# Substitutions in a minibinder against the UPF0102 protein EII11_07060

The target is EII11_07060, a UPF0102 protein from Actinomycetes. Its binding site combines a helical face, a neighbouring loop and short helical segment, and part of a beta sheet.

Target sequence: MNIEHVRTQQANSDNVSAASAGSSHKTRLGAIGEAIAVDLLSTQGLHILEQNWRDGRRGELDIIAADPAAGCYVVVEVRTRIGNSHGSAFASIDARKYARLRRLAAAWLATQEHKRHVRIDVIALTLPESMRELISAGEMACDLVSSQASIHWEKAVAA

Starting binder, with 71 residues and three helices: QDEEEEEEEAAYQRQRRAYRRYLVREFGISAAEFERMVDEVLRGPGALSGAEKKLRLEALLILLIILRSQQ

In silico complex, binder last:
């Protein structure tokens, strides 16, 4: 799996466009974050239906799940960072991103035989700085220590 | 190809055993609880390769560490 934002140094602004043109590529950090989100959702009783679902060139949804307790589908946007470079705004989505997620969710729903309400959630992960090297190498030490790691799960967001 | 898949699966099984020992020792969970959590996170669409299973297992460990630190 290719890493689309390997800015080990300085990710340039065009990496995303090149990755989206050829195939679905994901940074190692993004892959770890998405896996953590999938695990969280699964342990909370949601059933994962899709990961990295694409609507042609229009965009991609990170995770699509069924929430049987709520009786709905859930589109989950996953955000992952190392360290705390941006405070409280990290977990929010702006109106333009929200509208795009709604459009993609509607496109996915159109492919489903059973129509149900689709909820949009955000899972924001902050990983400790000490994990930067481990994530890059693809191996994790069992003695991981962190006081700054966090998960923020915002359900049913609205722009 | 088949040889690479067997190697990936073996690596996953080694990692699974190591993480099981770590979580039982450091988090005080039972072996049965560990197995239930792993089954839960590996449940999903399609078959997972050994490499994908390793990623999910690594993510589970990170998740548990984060959740404990937030208590």
């Amino acid at each position: 799996m290719n890493i689309e934002h390997v800015r080990t140094q300085q990710a340039n602004s065009d990496n995303v466009s090149a990755a989206s043109a050829g195939s679905s590529h994901k940074t190692r950090l993004g892959a770890i974050g998405e896996a953590i989100a999938v695990d969280l959702l699964s342990t909370q009783g949601l059933h994962i239906l899709e990961q990295n679902w694409r609507d042609g060139r229009r965009g991609e949804l990170d995770i699509i799940a069924a929430d049987p307790a709520a009786g709905c589908y859930v589109v989950v946007e996953v955000r992952t960072r190392i360290g705390n470079s941006h405070g409280s705004a990290f977990a929010s989505i702006d109106a333009r991103k929200y509208a795009r997620l709604r459009r993609l969710a509607a496109a996915w729903l159109a492919t489903q035989e059973h129509k149900r309400h689709v909820r949009i959630d955000v899972i924001a992960l902050t990983l400790p700085e000490s994990m930067r090297e481990l994530i890059s190498a693809g191996e994790m030490a069992c003695d991981l220590v962190s006081s700054q790691a966090s998960i923020h799960w915002e359900k049913a967001v609205a722009a | 190809q088949d040889e690479e898949e067997e190697e990936e699966e073996a690596a996953y099984q080694r990692q699974r055993r190591a993480y099981r020992r770590y979580l039982v020792r450091e988090f005080g969970i039972s072996a049965a609880e560990f197995e239930r959590m792993v089954d839960e996170v590996l449940r999903g669409p399609g078959a997972l390769s050994g490499a994908e299973k390793k990623l999910r297992l690594e993510a589970l460990l990170i998740l548990l560490i984060i959740l404990r630190s937030q208590q």

The structures and every effect on binding described here came from computation, not from experiments.

At the start, binder helix 3 made most of the contacts, lying across target I32, A35, I36, D39 and L40 and reaching the target strand at S150 and I151. Binder helix 1 met target C142, and helix 2 met target D39. Each variant was made from the running best, and all substitutions were in the binder.

## V41K and L63H

The binder received V41K and L63H, and the predicted outcome was a steep decline in binding. Binder V41 had rested against target D39, while L63 sat among target I36, D39 and L40. The variant could not be placed reliably on the target. A polar histidine may suit that largely hydrophobic patch poorly, but its effect could not be separated from the lysine's. The starting design stayed.

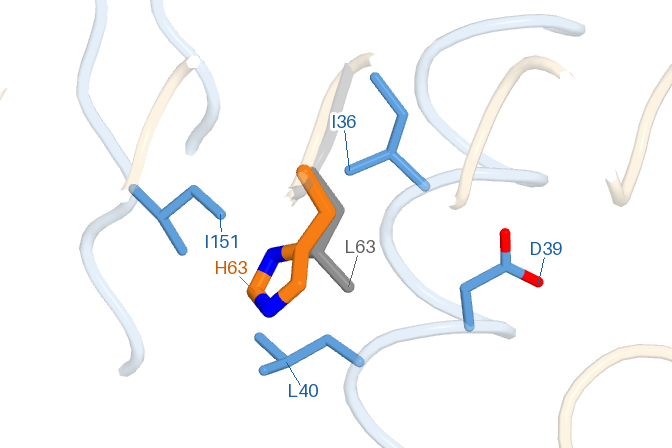
L63H laid onto the earlier pose near target I36, D39, L40 and I151, with the old side chain gray, the new one orange and target residues blue. Each close-up shows one of several predicted models, with close polar atoms joined by dashes; the text goes by what most predictions agree on, which may be fewer bonds.

## E40R, L55F and L61V

Against the running best, E40R with L55F and L61V won on predicted binding. Binder L55 had touched target I32 and A35. In a shifted pose, F55 kept both and added target A31 and M140. Binder V61 still met target C142, while R40 lacked any steady contact where E40 had grazed target S42 and T43. The ring's wider hydrophobic coverage is a plausible cause, though it was not isolated. All three substitutions were carried forward.

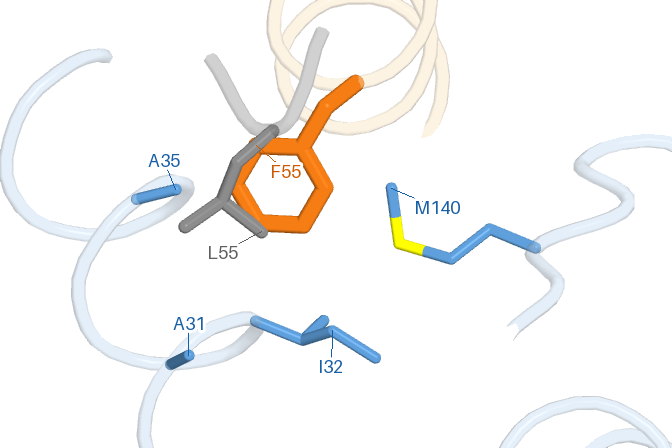
L55F with target A31, I32, A35 and M140.

## F27L, S69P and Q70M

According to the prediction, F27L, S69P and Q70M made the binder far worse at holding the target. Of these positions, only binder Q70 had made a steady contact, a hydrogen bond to the backbone of target I151. No trustworthy complex emerged. Methionine cannot replace an amide's hydrogen bonding, and proline tends to disrupt helices, so either may have unsettled the end of binder helix 3. None was kept.

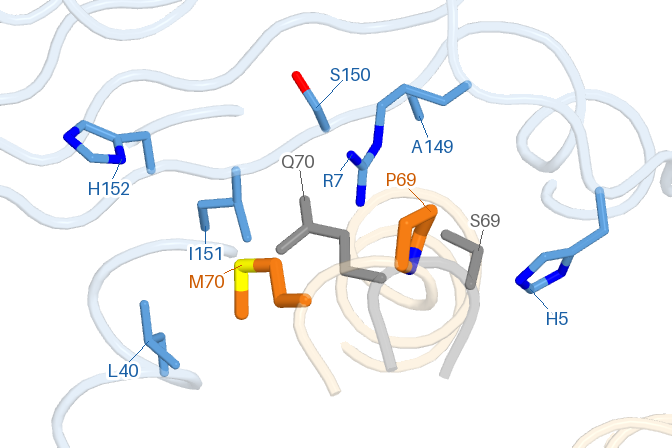
Q70M and S69P laid onto the earlier pose, near target residues including A149, S150 and I151.

## Y22R

Once Y22R was introduced, the modelled interaction strengthened. Binder Y22 had contacted target C142 in the starting design but had no steady partner in the running best. R22 formed a salt bridge with target D143, and the pose shifted. This lone substitution accounts for the gain, probably because a long, positive side chain could reach and pair with the carboxylate. It joined the running best.

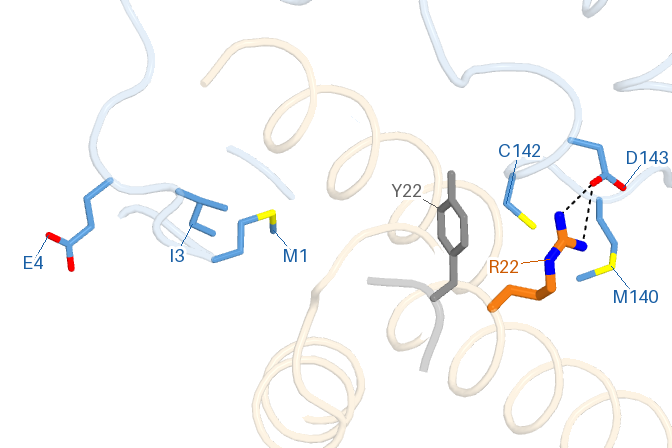
Y22R with nearby target residues, including M140, C142 and D143.

## A18I, Y19F and R40Y

In the variant with A18I, Y19F and R40Y, predicted binding was far weaker than in the running best. Binder Y19 had lain against target M140 and C142 and hydrogen bonded to the backbone of target A141. Binder A18 had only brushed target M140, as R40 had brushed target S42 and T43. The new placement was uncertain. Losing the tyrosine hydroxyl is one possible cause, and added bulk at 18 is another. The set was dropped.

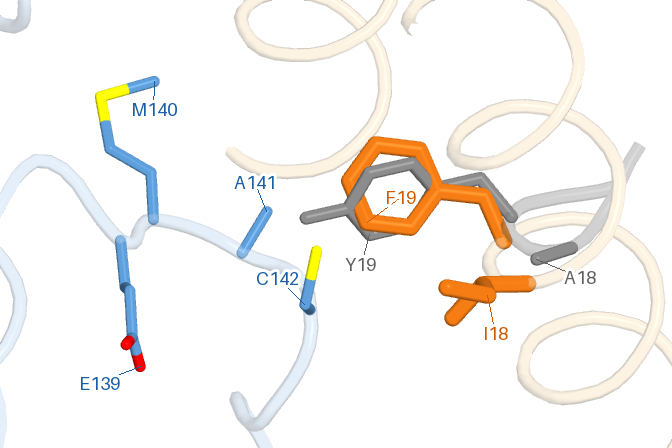
Y19F and A18I with target E139, M140, A141 and C142.

## Q70W

Q70W was made on its own, and computed binding fell sharply. Binder Q70 had leaned on target S150 while hydrogen bonding to the backbone of target I151. With tryptophan, no dependable binding arrangement was found. This suggests that the strand's exposed backbone suits a slim, flexible amide much better than a bulky ring. Q70 stayed.

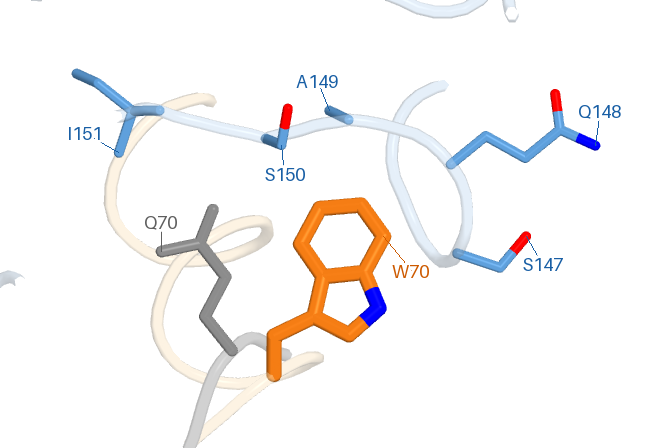
Q70W laid onto the earlier pose, beside target residues S147 through I151.

## R56K and L60I

Set against the running best, R56K with L60I lost heavily on predicted binding. Both original residues had engaged target D39, binder R56 through a salt bridge and L60 through a backbone hydrogen bond. The variant's position could not be established. These swaps look conservative, but lysine lacks arginine's reach and forked hydrogen bonding, and isoleucine branches next to the backbone. Either could have disturbed the fit around target D39, and neither was kept.

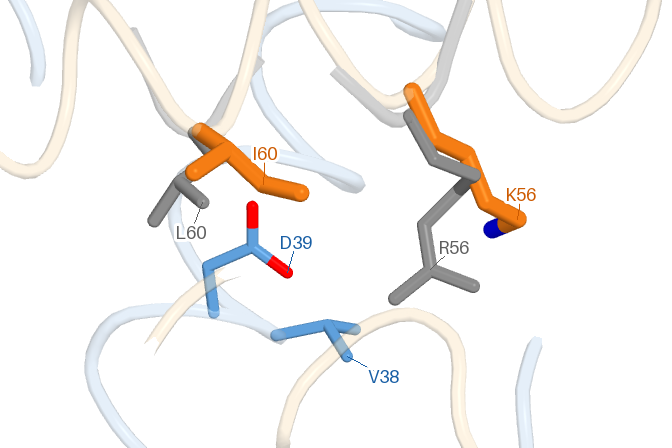
R56K and L60I laid onto the earlier pose, with target V38 and D39.

## F55Y, V61H and Q70T

The prediction was that F55Y, V61H and Q70T left the binder much less able to hold the target. Binder F55 had covered target A31, I32 and A35, V61 had skimmed target C142, and Q70 had bonded to the backbone of target I151. No reliable pose remained. Added polarity near hydrophobic surface may have hurt, and threonine may be too short to reach the strand. All were discarded.

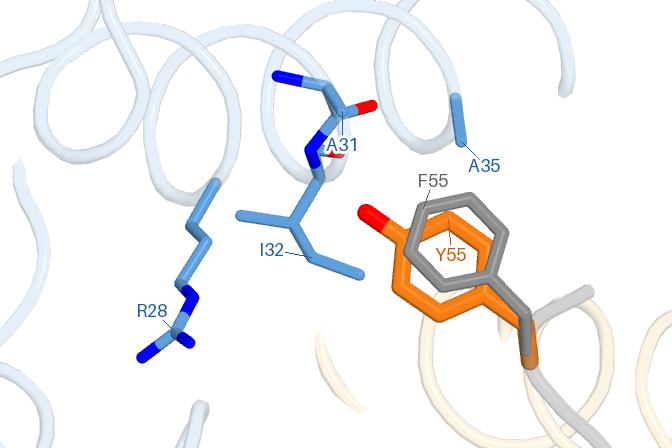
F55Y laid onto the earlier pose, with target R28, A31, I32 and A35.

## Q1N and V41S

With Q1N and V41S in place, the predicted interaction grew stronger. Binder position 1 made no lasting contact in either form. Binder V41 had simply pressed against target D39, whereas S41 hydrogen bonded to it, and binder L60 now settled against the same aspartate. A hydroxyl is a better partner for a carboxylate than a methyl group, so V41S is the likelier contributor, although it was not tested alone. Both were carried forward.

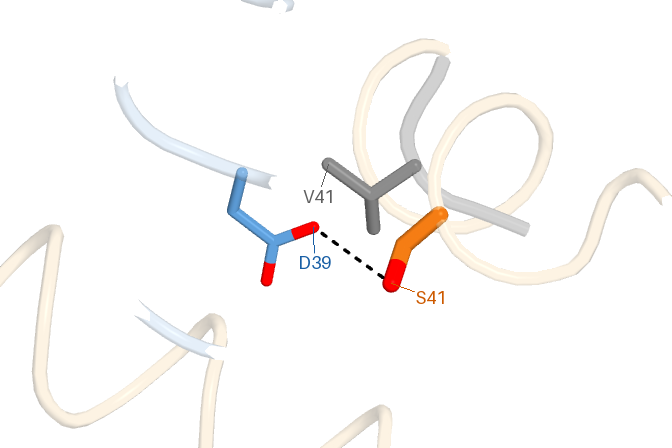
V41S beside target D39.

## M37E, L63S and I66V

The variant carrying M37E, L63S and I66V was expected to bind far more weakly than the running best. Binder L63 had covered target I36, D39 and L40, I66 had covered target A149, S150 and I151, and M37 had just reached target T43. The new complex was too uncertain to read. Shrinking the central hydrophobic side chains probably removed useful packing, though the new charge could also have mattered. The variant was set aside.

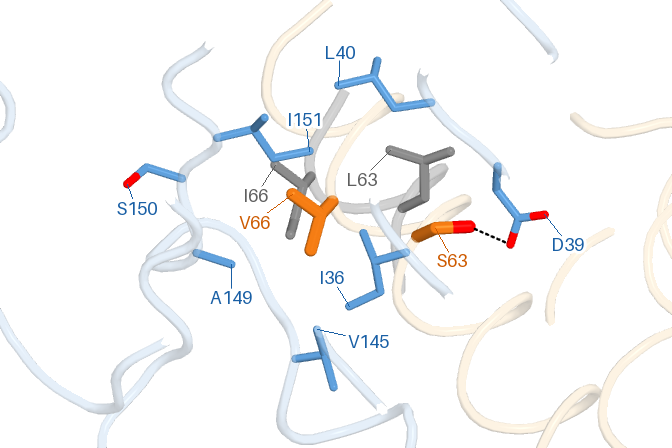
I66V and L63S with target I36, D39, L40, V145, A149, S150 and I151.

## E6A, E8N and A32E

E6A, E8N and A32E went in together, and the outcome was essentially no change in predicted binding. None of these binder positions held a target contact before or after, which fits their tolerance of altered charge. Elsewhere, binder E58 lost touch with target C142 at no evident cost. The running best was unchanged.

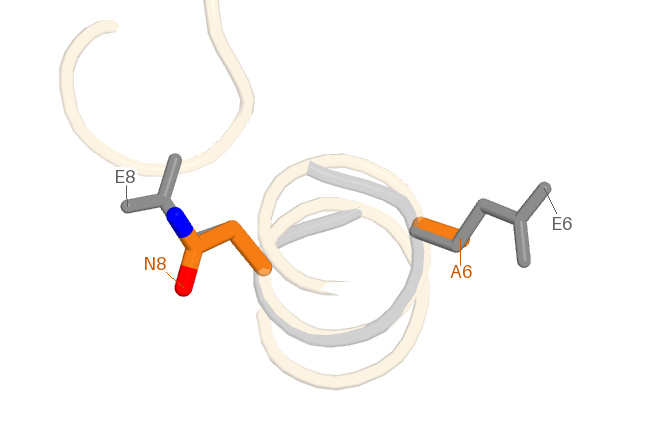
E8N and E6A, with the old binder laid onto the new pose and no target residue close enough to draw.

## S41R

Compared with the running best, S41R lost on computed binding. Binder S41 had hydrogen bonded to target D39. R41 lay against that residue, formed a salt bridge with it, and hydrogen bonded to its backbone and to target T43. Those contacts look favorable and do not explain the decline. However, the pose shifted and binder R40 came away from target S42, so accommodating the long side chain may have cost more than it returned. S41 stayed.

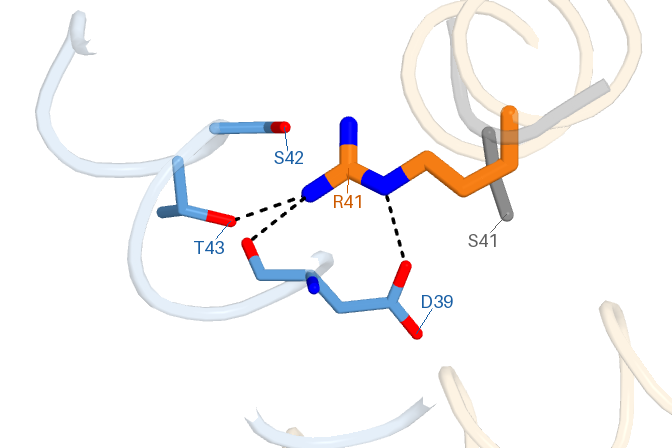
S41R with target D39, S42 and T43, the old binder laid onto the new pose.

## R40E, L60F and I65H

As modelled, R40E, L60F and I65H made the binder worse at holding the target. Binder E40 gave up the contact with target S42. F60 still touched target D39 but lacked the backbone hydrogen bond. H65 met target L144 in place of C142 and V145, while binder I62 gained target M131. The missing hydrogen bond and the loss of isoleucine's hydrophobic fit are both reasonable suspects. None of the substitutions was adopted.

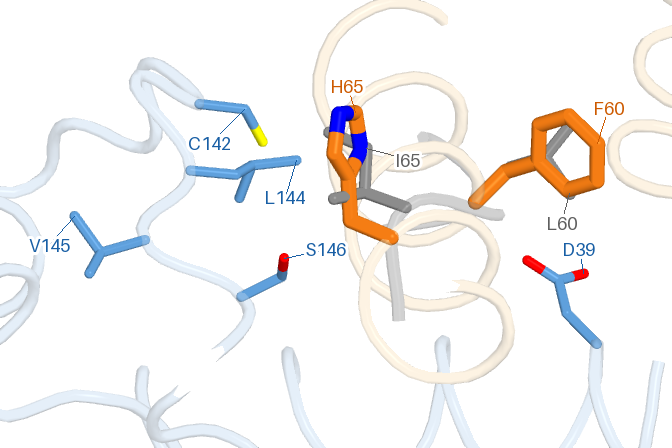
I65H and L60F with target D39, C142, L144, V145 and S146.

## R40H and A59W

After R40H and A59W were introduced, the computed interaction weakened greatly. Binder H40 kept the contact with target S42. A59 had sat against target A35, whereas W59 reached target I32, I36 and M140, and binder I65 and S69 picked up target S146. Meanwhile, binder F55 lost target M140, I62 lost target I36, and L60 lost its backbone bond to target D39. The large ring may have acted as a wedge, displacing its neighbours. The pair was dropped.

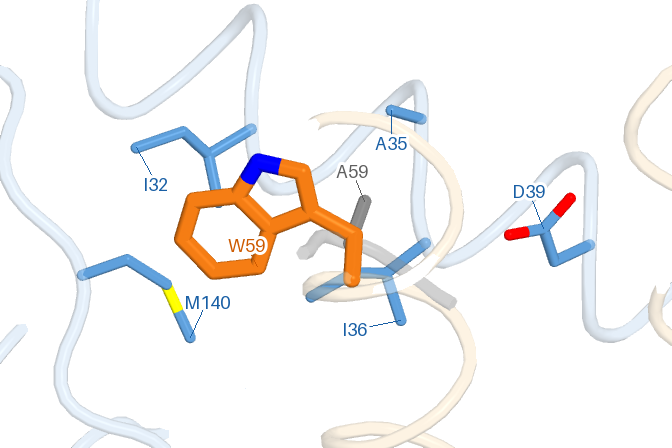
A59W with target I32, A35, I36, D39 and M140.

## E58Q

In the E58Q variant, predicted binding was about as strong as in the running best. Binder E58 had touched target M140 and C142, and Q58 retained only the methionine contact. Neither the negative charge nor the cysteine contact appeared essential here, presumably because a similarly shaped side chain could still lie along target M140. E58 was retained.

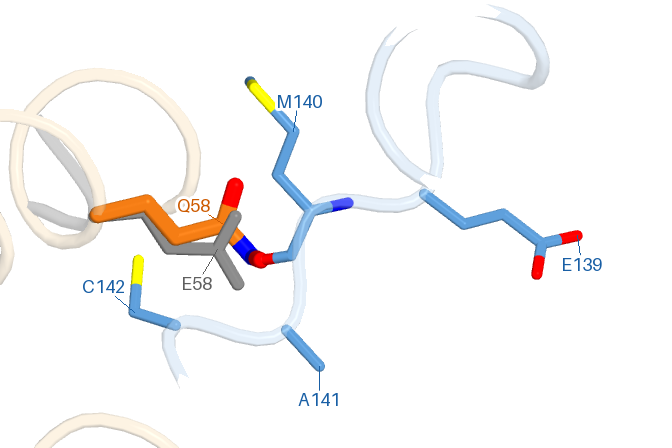
E58Q with target E139, M140, A141 and C142.

## E58F, A59H and L60D

The binder was given E58F, A59H and L60D, and the result was a large predicted loss of binding. Binder E58 had met target M140 and C142, A59 had met target A35, and L60 had engaged target D39. No convincing pose was obtained. Aspartate at 60 could repel target D39, and histidine at 59 could crowd the target helix, but the individual effects are unknown. None was carried forward.

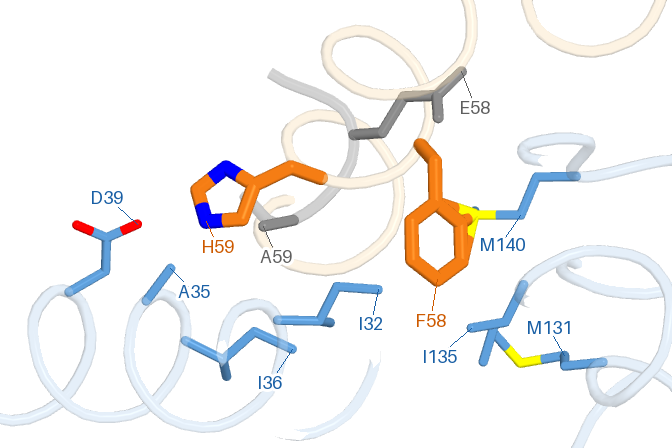
E58F and A59H with target I32, A35, I36, D39, M131, I135 and M140.

## L67F

Against the running best, L67F came out behind on predicted binding. Binder L67 had made only glancing contact with target L40 and I151. F67 engaged target L40 along with I3 and V6 near the target's N terminus. Binder I62 gained target M131, but F55 lost target M140, and both E58 and I62 lost target C142. The ring seems to have bought peripheral contacts at the expense of central ones. L67 stayed.

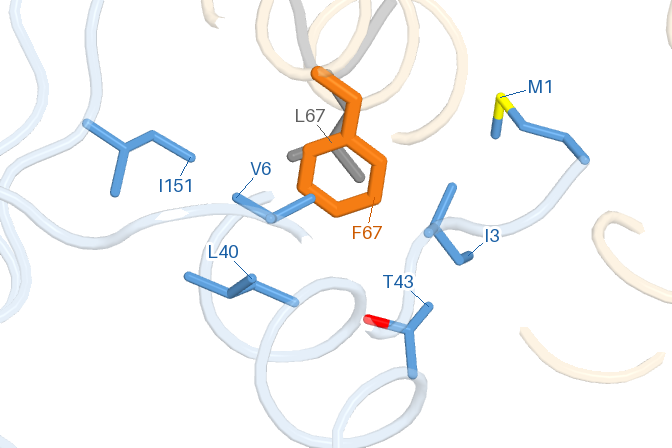
L67F with target M1, I3, V6, L40, T43 and I151.

## A59V, L67F and Q70N

According to the prediction, A59V, L67F and Q70N greatly loosened the binder's hold. It adopted a different pose, with V59 still on target A35 and F67 against target I3 and I151. Binder N70, a methylene shorter than glutamine, kept neither the contact with target S150 nor the bond to target I151. Lost reach may have contributed, although L67F had already been unfavorable alone and valine added bulk at 59. The variant was rejected.

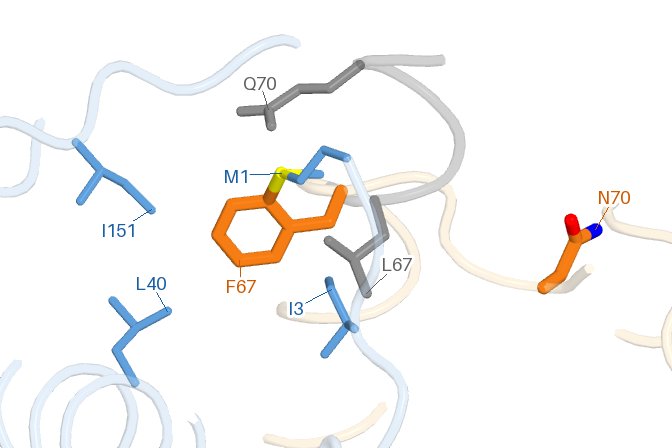
L67F and Q70N with target M1, I3, L40 and I151, the old binder laid onto the new pose.

## R22Y and Q70L

Once R22Y and Q70L were made, the modelled interaction became far weaker. Binder Y22 lay against target M140 and L144, giving up the salt bridge to target D143. L70 only grazed target V6, R7 and A149, with no bond to the strand. As the pose shifted, binder Y19 moved from target C142 to M140, which binder F55 and E58 both lost. New links from binder K54 to the backbone of target G138 and from E58 to target R28 apparently did not make up for the missing polar anchors. Neither substitution was kept.

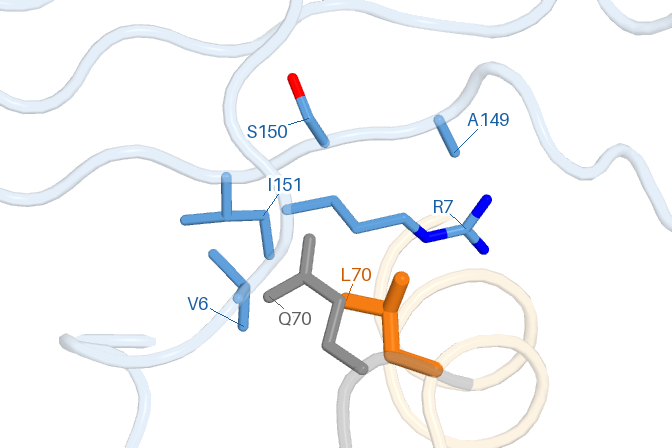
Q70L with target V6, R7, A149, S150 and I151.

## The design with Q1N, Y22R, E40R, V41S, L55F and L61V

The best design overall carried these six substitutions. It had a confidently modelled interface and was predicted to bind far better than the starting binder.

Its sequence: NDEEEEEEEAAYQRQRRAYRRRLVREFGISAAEFERMVDRSLRGPGALSGAEKKFRLEALVILLIILRSQQ

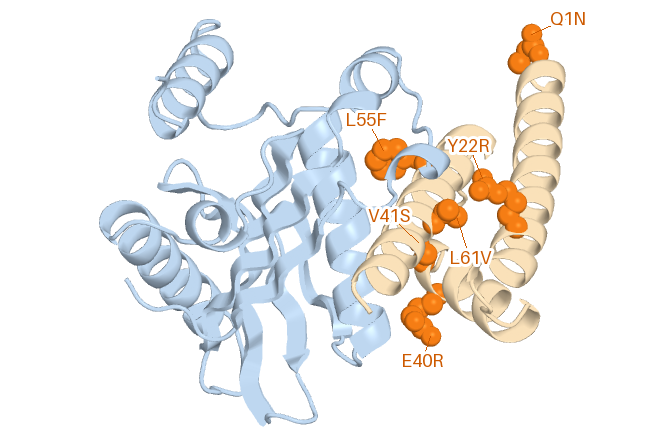
The whole final complex, with the target pale blue, the binder pale orange and side chains that differ from the start as orange spheres.

## What this target wants from a binder

The predictions favor a hydrophobic face along binder helix 3. In the best design, F55 covered target R28, A31, I32 and M140, and the small A59 fitted against target A35. Binder V61, I62 and I65 gathered around target C142, L63 covered target I36 and L40, and I66 lay on target A149 to I151. Support for these choices came from contacts and combined substitutions, so their individual importance is less certain.

Around that face, the predictions favor well-matched polar partners. The clearest cases were binder R22, pairing with target D143, and Q70, reaching the backbone of target I151. Every variant that replaced Q70 fared far worse. Target D39 was best served by the small hydroxyl of binder S41 together with L60 and its backbone. Binder Y19 and R56 also look worth preserving, although they were changed only alongside other residues.

The predictions argue against arginine at binder position 41, phenylalanine at 67 and tryptophan at 70. Less directly, they disfavor added bulk at 59 and polar residues at 63 or 65. Larger side chains that gained contacts while dislodging their neighbours repeatedly came with weaker predicted binding, so each substitution is best judged by what happens across the whole interface.